# Covering a tryptophan: designing a binder for a DUF4313 domain

A tryptophan sits in a loop near the start of this target, and it gives a binder a broad, flat aromatic surface to cover. Around it lie a methionine, several phenylalanines and a generous scatter of acidic residues. The target is a DUF4313 domain-containing protein from Bacillota, and the binder is a minibinder of 86 residues. Nothing here was measured in a lab: the structures are computed, and each effect was called from how a structure prediction model scored the interface.

Target sequence: MKEQPILGYDWEMGHEEIKLEIGTYYTGKGLYIGMLAKEDGVWESFSDLTVNLPFERSDVHEAFIQDFGSKEKLKFIQEHKLGKILPERGHSGFCTYAKVAFDLKRLEELDPEGMKRFYKDHPELEEQSQVPKKKKRNQMER

Starting binder: SKPMKLVNVARRLFKELHDGADPEDILEEFQEVLKALGFSPEKQALVMSHMRFSIEKLKGIKDPMLFQEFANKSGLAIARLAFLGN

The predicted pose of the binder on its target:
Amino acid sequence: MKEQPILGYDWEMGHEEIKLEIGTYYTGKGLYIGMLAKEDGVWESFSDLTVNLPFERSDVHEAFIQDFGSKEKLKFIQEHKLGKILPERGHSGFCTYAKVAFDLKRLEELDPEGMKRFYKDHPELEEQSQVPKKKKRNQMER
Amino acid sequence: SKPMKLVNVARRLFKELHDGADPEDILEEFQEVLKALGFSPEKQALVMSHMRFSIEKLKGIKDPMLFQEFANKSGLAIARLAFLGN
Repeated sequence: MKEQPILGYDWEMGHEEIKLEIGTYYTGKGLYIGMLAKEDGVWESFSDLTVNLPFERSDVHEAFIQDFGSKEKLKFIQEHKLGKILPERGHSGFCTYAKVAFDLKRLEELDPEGMKRFYKDHPELEEQSQVPKKKKRNQMER
Repeated sequence: SKPMKLVNVARRLFKELHDGADPEDILEEFQEVLKALGFSPEKQALVMSHMRFSIEKLKGIKDPMLFQEFANKSGLAIARLAFLGN
């Protein structure tokens, strides 16, 4: 079994070594990207890269970026070539959120099992997958 | 990361404050989190003082966007005080 690539993430409190956790938000079936960091030998949730805005329009490969640490998260996205920052923004109340068009093939390299689950939740994308489909039972929520 | 865990807890509690939770219940829960993370009583007192200050300021903010901005900055400040202060 191939180990997932580890990606560097810098924020005000230091440097973290991150594995991506990719899935599908329950409400709206949008792209979920979480960030796992190793704590005492165990990979556990560190922060979410994305935020769920189910009433905002997005294509299947697009997602909104969490407001906490947004600058650092956008830098992380660009440094690791995860996607392209789009000009439109999402809204929830008075807050705005950056929007990113993610490179799904790049995401497959970084979390192939998560992307298998994502493709199963979006059959319209099945033809573009580089990995076999697996049944998906997980739910993600912001 | 222990700093991000503390940020996440603080931000969740600030959201509960916005949603009408009793500030003293929030402070009590936050104290228990600091104990569980292993901070000394002296560090706990210092961090709790800042948490109380943050709660008082947040109660005066009506604008949801300003509330969110202050809450995020306060969470980060609390983490800095807990893990980098002094």

The tryptophan is Trp11. In the starting model, two binder helices, the first and the fourth, do most of the work. Helix 1 lays Pro3, Met4 and Val7 against Trp11, while its Lys5 and Arg11 form salt bridges with the target's Glu44 and Asp67. Helix 4 sets Leu76, Arg80, Phe83 and Leu84 around the target's Glu12 and Met13. Each round swaps a few binder residues in the best design so far, and the result replaces that design only if it is predicted to be better.

## Trp11 and the first helix

Round one combines V7A + R11N + L84Q. The set is predicted to destabilize the complex severely, so the starting design stays. In that design the binder's Val7 packs on the target's Trp11 and Phe68, Arg11 pairs with Asp67 and lies on Phe68, and Leu84 rests on Met13. With the swaps, the model finds no placement it trusts, so there are no new contacts to read. One likely factor is that asparagine carries no charge and cannot replace arginine's salt bridge with Asp67.

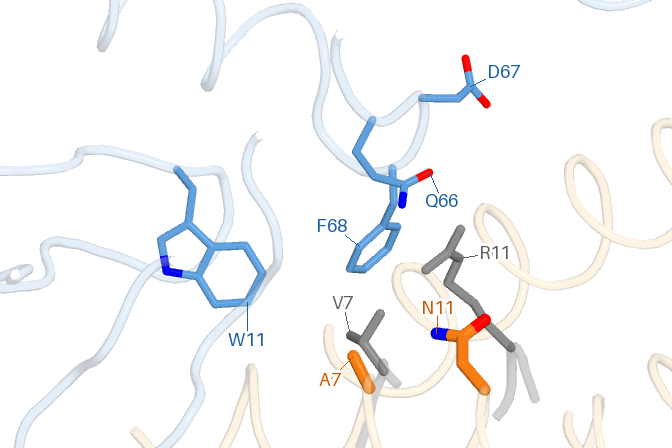
Close-up of R11N and V7A near the target's Trp11, Gln66, Asp67 and Phe68, with old side chains in gray, new ones in orange and target residues in blue. In every panel, a dashed line is a polar contact in that particular model; the text counts only contacts that most of the models share.

Round two tries S1P + K5R + N8K + R11P, again on the starting design. Computed binding drops sharply, and the set is dropped. Before the swaps, the binder's Ser1 hydrogen-bonds to the target's Glu16 and, through its own backbone, to Glu39. It also packs on Phe46. Lys5 pairs with Glu44, Arg11 holds Asp67, and Asn8 only grazes Phe46. Afterwards the docking is too uncertain to interpret. Proline fits poorly inside a helix, so R11P may well disturb helix 1, though the four swaps cannot be separated.

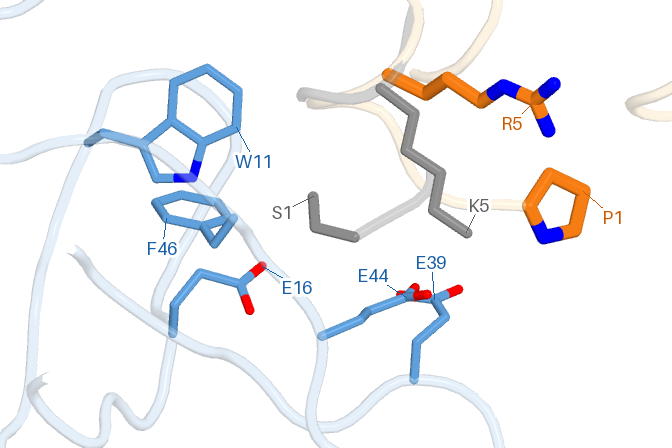
Close-up of S1P and K5R, laid onto the earlier design's pose, near the target's Trp11, Glu16, Glu39, Glu44 and Phe46.

Round three brings V7L + K62E + A79L. This set is predicted to strengthen binding by a large margin and becomes the best design so far. Leu7 covers the same target residues as valine did, Trp11 and Phe68. On helix 4, Ala79 had little more than a light touch on Met13, whereas Leu79 packs on both Trp11 and Met13. Residue 62 has no steady contact either way. The whole pose shifts as well: the binder's Met4 leaves Trp11 and Phe68 for Ala37, Lys5 trades Glu44 for Asp40, and the side chain of Asn8 hydrogen-bonds to the backbone of Ser45. The larger greasy side chains probably help by covering more of the tryptophan, but the shift makes it hard to assign credit.

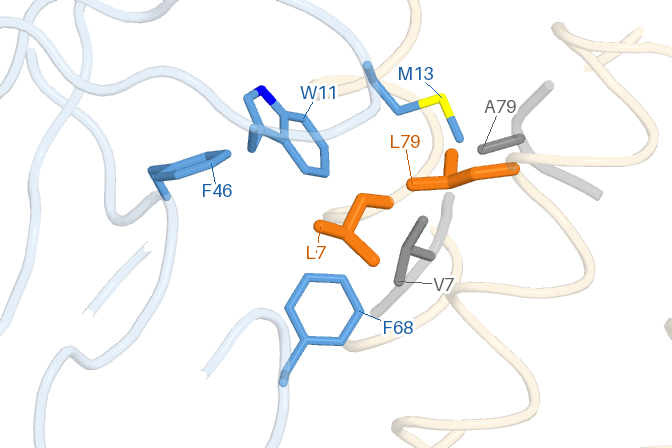
Close-up of V7L and A79L near the target's Trp11, Met13, Phe46 and Phe68.

## Helix positions facing away from the target

Round four swaps K57I + L81I, on helices 3 and 4. The predicted effect is positive, a plain gain, and both swaps are carried forward. Neither position has a steady contact with the target before or after, so the interface does not explain the result. An effect within the binder itself is possible, but the contacts cannot show it.

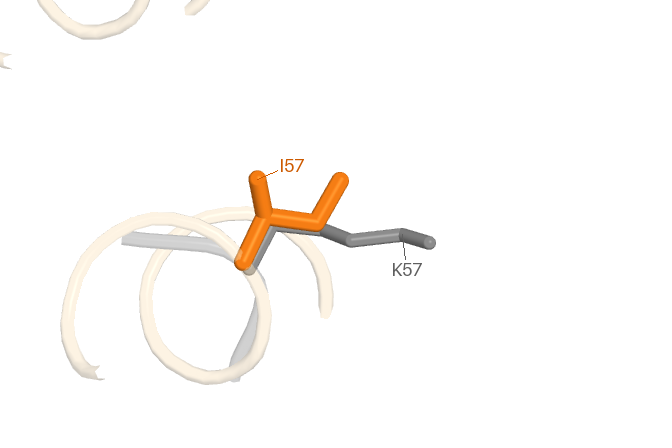
Close-up of K57I, with no target residue close enough to be drawn.

## Helix 1 along the Phe46 strand

Round five tests L7M + R11A + F83L. It is predicted to weaken binding greatly, and the round-four design stays. There, the binder's Leu7 packs on Trp11 and Phe68, and Phe83 packs on Met13. The side chain of Arg11 now hydrogen-bonds to Ser47 and to the backbone of Phe46. The variant has no reliable pose. Alanine has no polar group in its side chain, so the loss of arginine's hydrogen bonds is a reasonable suspect, not a proven one.

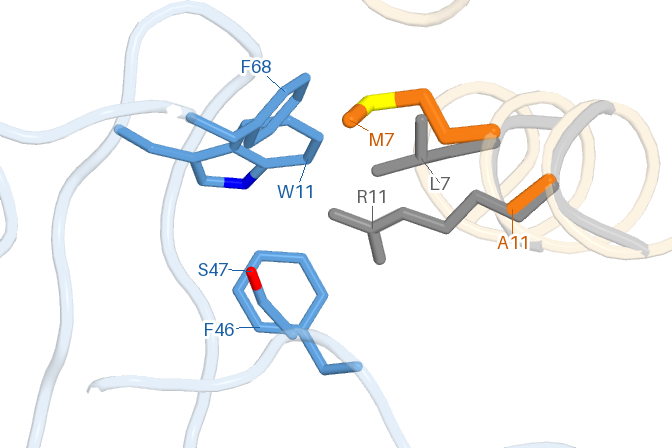
Close-up of L7M and R11A, laid onto the earlier design's pose, near the target's Trp11, Phe46, Ser47 and Phe68.

Round six pairs M4L + L76S. Computed binding goes down by a large amount, and the pair is rejected. The binder's Met4 packs on the target's Ala37, Glu39 and Phe46, while Leu4 keeps only Phe46. Leu76 packs on Phe68, but Ser76 scarcely reaches it. Lys73 gains a salt bridge with Asp67, and Gln68 loses its hydrogen bond to Gln66. Serine is small and polar, a weak partner for an aromatic ring, which may account for part of the drop.

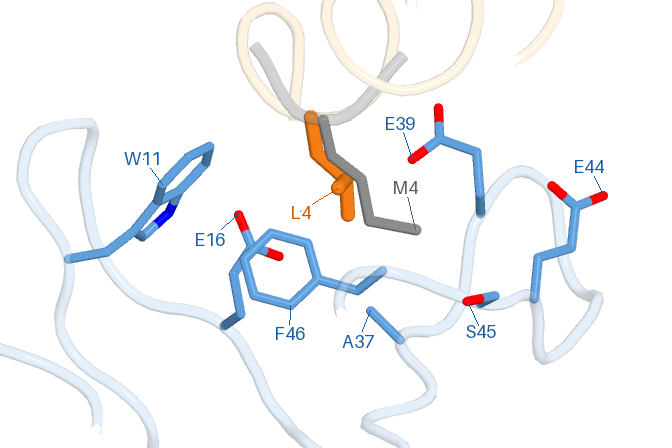
Close-up of M4L near the target's Trp11, Glu16, Ala37, Glu39, Glu44, Ser45 and Phe46.

Round seven combines M4A + S49A + E56A + M65L. It is predicted to stabilize the complex, a plain improvement, and becomes the new best. Ala4 keeps Phe46 and gives up Ala37 and Glu39, just as leucine did in the previous round. Around it, though, the binder's Lys5 returns to its salt bridge with Glu44, Leu7 adds packing on Phe46, and Arg11 hydrogen-bonds to Ser45 instead of Ser47. On helix 4, Met65 had only loose contacts, while Leu65 packs on Leu53. Positions 49 and 56 do not touch the target. Perhaps a small residue at 4 lets helix 1 settle better, but four swaps came together.

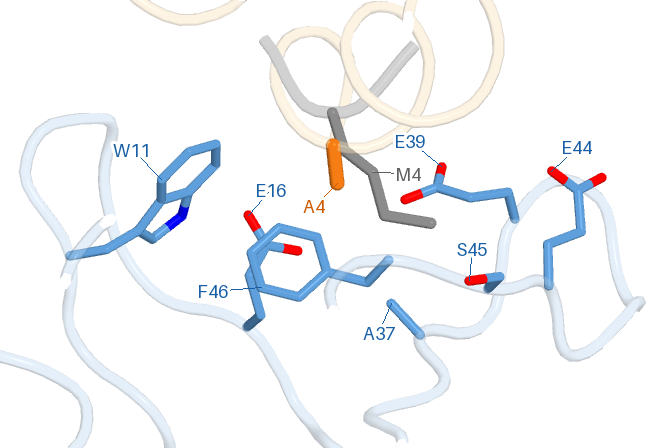
Close-up of M4A near the target's Trp11, Glu16, Ala37, Glu39, Glu44, Ser45 and Phe46.

Round eight swaps P3L + K5N. The predicted effect is strongly negative, and the round-seven design stands. In it, the binder's Pro3 packs on Trp11 and Met13, and Lys5 forms its salt bridge with Glu44. The model cannot settle on a pose for the variant. Asparagine is neutral, so it cannot make that salt bridge, and this is the clearest chemical cost in the pair.

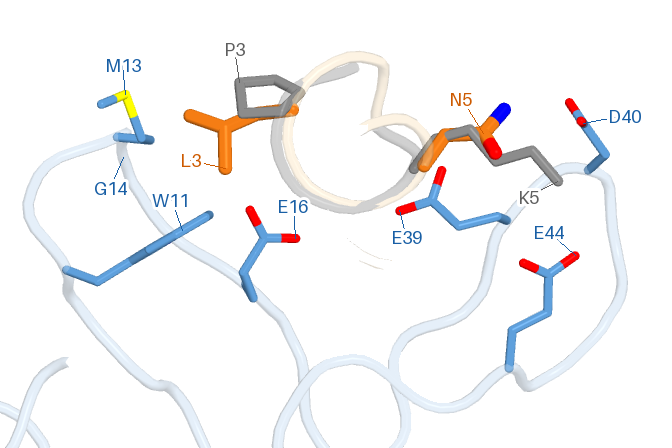
Close-up of P3L and K5N, laid onto the earlier design's pose, near the target's Trp11, Met13, Gly14, Glu16, Glu39, Asp40 and Glu44.

## Helix 4, from Glu12 to Phe94

Round nine introduces G75L + L84R. Computed binding goes up plainly, and both swaps are kept. Gly75 made no steady contact, whereas Leu75 packs on the target's Phe68. Leu84 packed on Met13, and Arg84 keeps that contact while adding a salt bridge with Glu12. Nearby, the binder's Phe70 gains packing on Phe94, Leu66 lets go of Gly93, and Leu76 lets go of Phe68. A positive charge beside Glu12 is a sensible match and probably contributes.

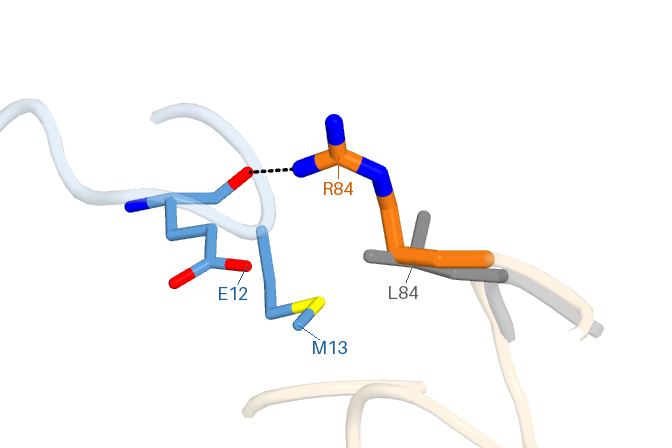
Close-up of L84R near the target's Glu12 and Met13.

Round ten tries A4L + K5R + L65F. The set is predicted to destabilize the complex by a wide margin, and the round-nine design remains. Leu4 packs on Glu39 as well as Phe46. Arg5 keeps its positive charge but pairs with Glu39 and Asp40 instead of Glu44. Phe65 slides from Leu53 to Pro54. Meanwhile the binder's Ser1 loses its hydrogen bond to Glu16, Pro3 loses Trp11 and Asn8 loses Glu44, against one gain, Leu66 on Gly93. The added bulk may be displacing the start of the binder.

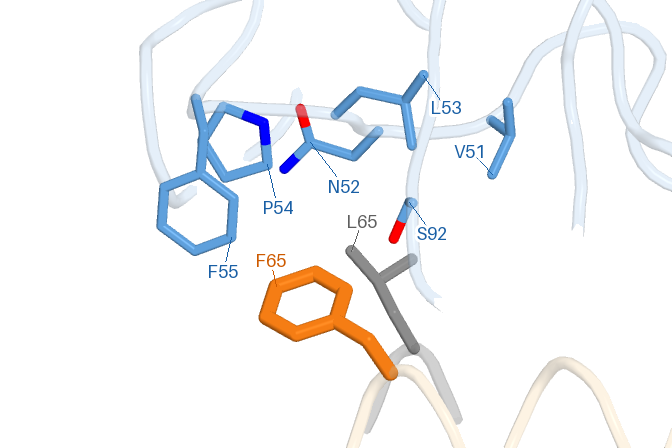
Close-up of L65F near the target's Val51, Asn52, Leu53, Pro54, Phe55 and Ser92.

Round eleven combines K5R + L7F + R11Y + E69Y. It is predicted to weaken binding heavily, and none of it is carried forward. Arg5 holds Glu44 and adds Asp40, and Phe7 keeps leucine's contacts and adds Ser47. The losses are at the other two positions. The binder's Arg11 had a salt bridge with Asp48, hydrogen bonds to Ser45 and to the backbone of Phe46, and packing on Ser47. Tyr11 merely skims Asp48 and Gln66. Glu69 had hydrogen bonds to Tyr97 and to the backbone of Phe94, and Tyr69 has neither, keeping just its packing on Phe94 and Cys95. Tyrosine's lack of charge probably matters at position 11.

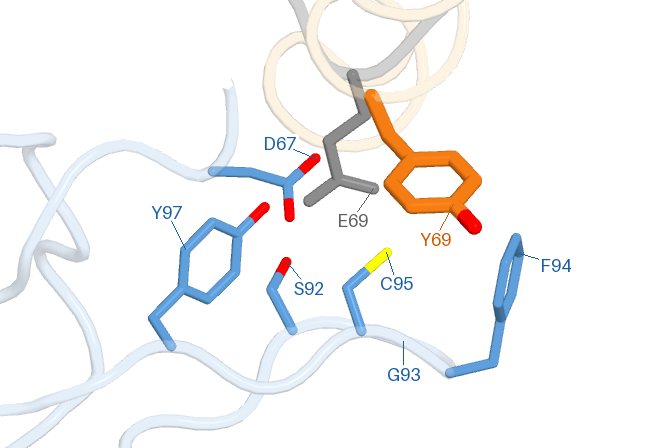
Close-up of E69Y near the target's Asp67, Ser92, Gly93, Phe94, Cys95 and Tyr97.

Round twelve swaps S1R + F70E + R80N. Computed binding falls steeply, and the best design so far is unchanged. In that design the binder's Ser1 bonds to Glu16 and Glu39, Phe70 packs on Phe94, and Arg80 packs on Glu12 and Met13 while forming a salt bridge with Glu12. The variant yields no dependable pose. Setting a charged glutamate where a phenylalanine met an aromatic ring is a likely part of the problem.

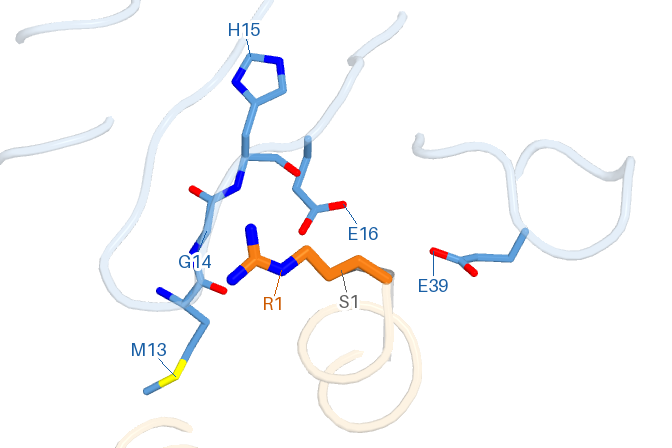
Close-up of S1R, laid onto the earlier design's pose, near the target's Met13, Gly14, His15, Glu16 and Glu39.

## Both helices together

Round thirteen tests P3T + A4D + L65M + K73A. The predicted effect is negative and large, so the set is discarded. The swaps touch the binder's Pro3 on Trp11 and Met13, Ala4 on Phe46, Leu65 on Leu53 and Lys73 on Phe94. Again the model offers no trustworthy placement. Aspartate brings a negative charge to a neighborhood already rich in target glutamates, which likely counts against it.

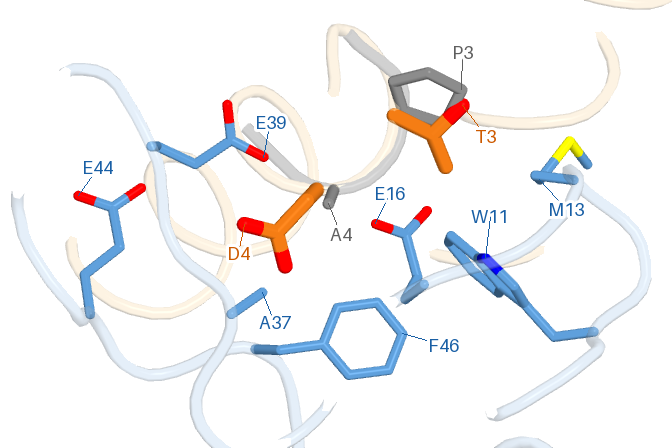
Close-up of A4D and P3T, laid onto the earlier design's pose, near the target's Trp11, Met13, Glu16, Ala37, Glu39, Glu44 and Phe46.

Round fourteen combines L7F + L65M + N72F. It is predicted to destabilize the complex strongly, and the round-nine design holds. Phe7 again keeps Trp11, Phe46 and Phe68 and adds Ser47. Met65 moves from Leu53 to Ser92 and Tyr97. Phe72 packs on Gln66 and Phe68, but the hydrogen bond Asn72 made to Gln66 is gone, as phenylalanine has no polar group to make it. Elsewhere, the binder's Pro3 loses Trp11, Asn8 loses Glu44 and Arg11 loses Ser47, while a few other contacts appear. The tally is mixed and does not fully explain so large a drop.

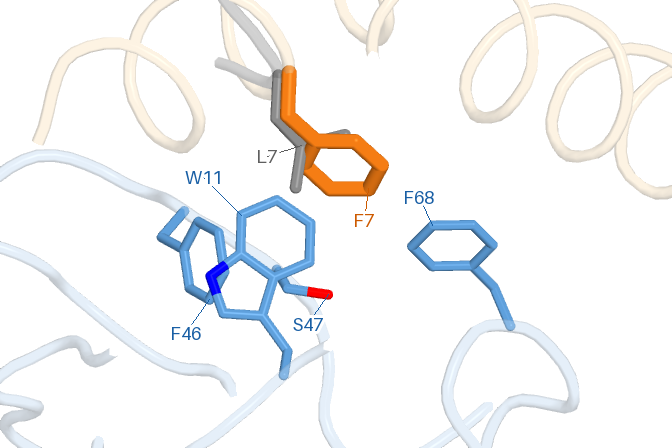
Close-up of L7F near the target's Trp11, Phe46, Ser47 and Phe68.

Round fifteen tries K5H + N8Q + L65T + E69M. Computed binding goes down, plainly but less drastically, and the set is not kept. His5 packs on Glu39 and loses the salt bridge with Glu44. The side chain of Gln8 reaches the backbones of Ala37 and Glu44 rather than Ser45. Thr65 hardly meets Ser92 and drops Leu53. Met69 still packs on Phe94 and Cys95 but, having no suitable polar group, loses glutamate's hydrogen bonds. The binder's Leu66 and Phe70 also come away from Phe94.

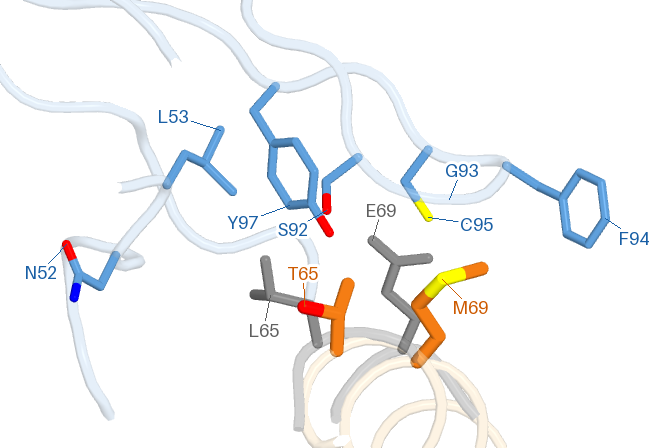
Close-up of E69M and L65T near the target's Asn52, Leu53, Ser92, Gly93, Phe94, Cys95 and Tyr97.

Round sixteen pairs S1T + E69K. It is predicted to weaken binding, a plain loss, and the best design so far stays. Thr1 preserves both of serine's hydrogen bonds and adds packing on Glu16. Lys69 gains a salt bridge with Asp67 but keeps only Cys95 from glutamate's old contacts. The binder's Leu66 and Phe70 leave Phe94, and Arg84 loses Glu12. The visible losses therefore gather on helix 4, and reversing the charge at 69 is the likelier cause.

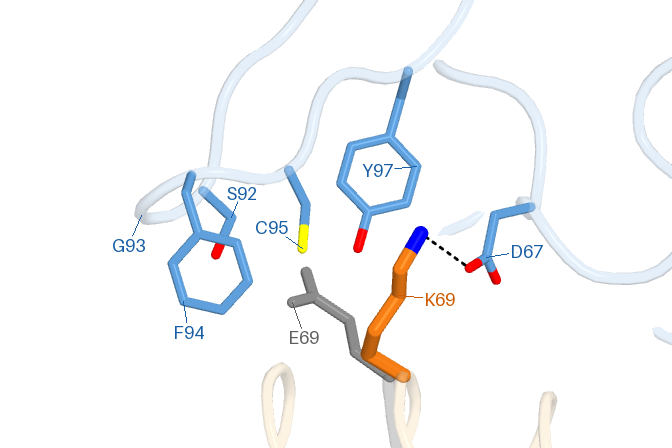
Close-up of E69K near the target's Asp67, Ser92, Gly93, Phe94, Cys95 and Tyr97.

Round seventeen swaps N72D + L79I. The predicted effect is negative, again a plain one, and neither swap is kept. Asp72 still packs on Phe68 but loses the hydrogen bond to Gln66. Ile79 stays on Met13 and loses Trp11. In addition, the binder's Leu75 loses Phe68 and Arg84 loses Glu12. Isoleucine is as greasy as leucine, so its different shape may be what uncovers the tryptophan.

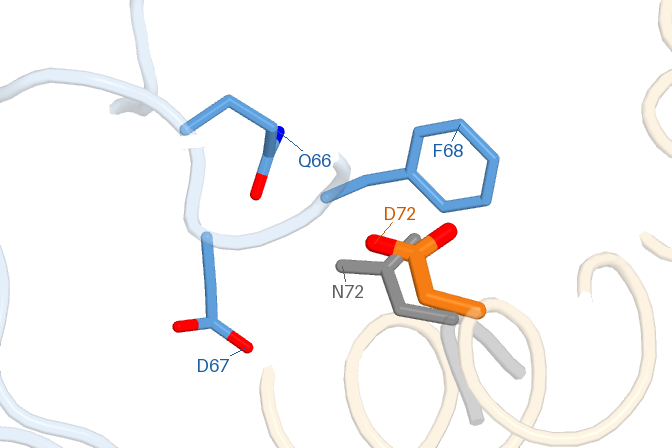
Close-up of N72D near the target's Gln66, Asp67 and Phe68.

The round-nine design is therefore the overall best, and it is predicted to bind far more strongly than the starting one.

Final binder: SKPAKLLNVARRLFKELHDGADPEDILEEFQEVLKALGFSPEKQALVMAHMRFSIAILKGIEDPLLFQEFANKSLLAILRIAFRGN

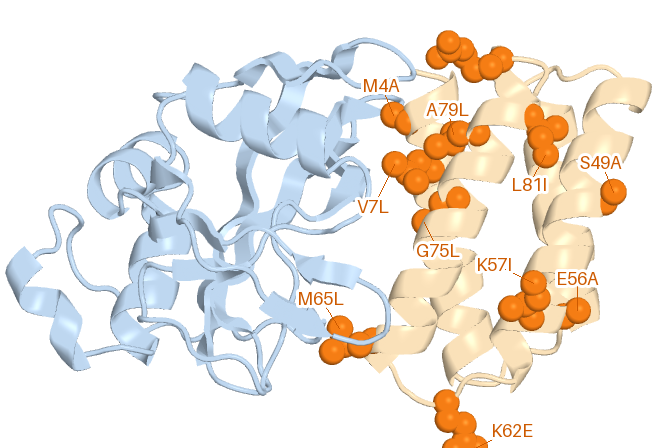
The whole final complex, with the target in pale blue, the binder in pale orange and the side chains that differ from the start shown as orange spheres.

## What this target wants from a binder

The predictions favor a greasy clamp on Trp11: leucine at binder positions 7 and 79, with proline at 3. Alanine, methionine and phenylalanine at 7 all appear in losing sets, as does isoleucine at 79, though never alone. Extra contacts from a larger ring at 7 did not rescue its rounds. Next door, position 4 seems to prefer a small alanine against Phe46, since leucine and aspartate both came with large losses.

For the acidic patches, the predictions favor lysine at 5 for Glu44 and arginine at 11 for Asp48 and the Phe46 strand. Charge alone may not be enough at 5, because arginine there lost in every set that carried it. Arginines at 80 and 84 suit Glu12.

Along the rest of helix 4, the modelled interface relies on leucine at 65 for Leu53, phenylalanine at 70 for Phe94 and leucine at 75 for Phe68. It also relies on two polar residues: glutamate at 69, bonded to Tyr97 and the backbone of Phe94, and asparagine at 72, bonded to Gln66. Every replacement tried at 69 or 72 came with a predicted loss.

What to avoid, on this evidence, is a neutral side chain where a salt bridge stands, a negative charge near the target's glutamates, and a greasy or oppositely charged residue in place of Glu69. Most swaps arrived in groups, so these are leanings rather than rules, and the gain from positions 57 and 81 is a reminder that contacts do not explain everything.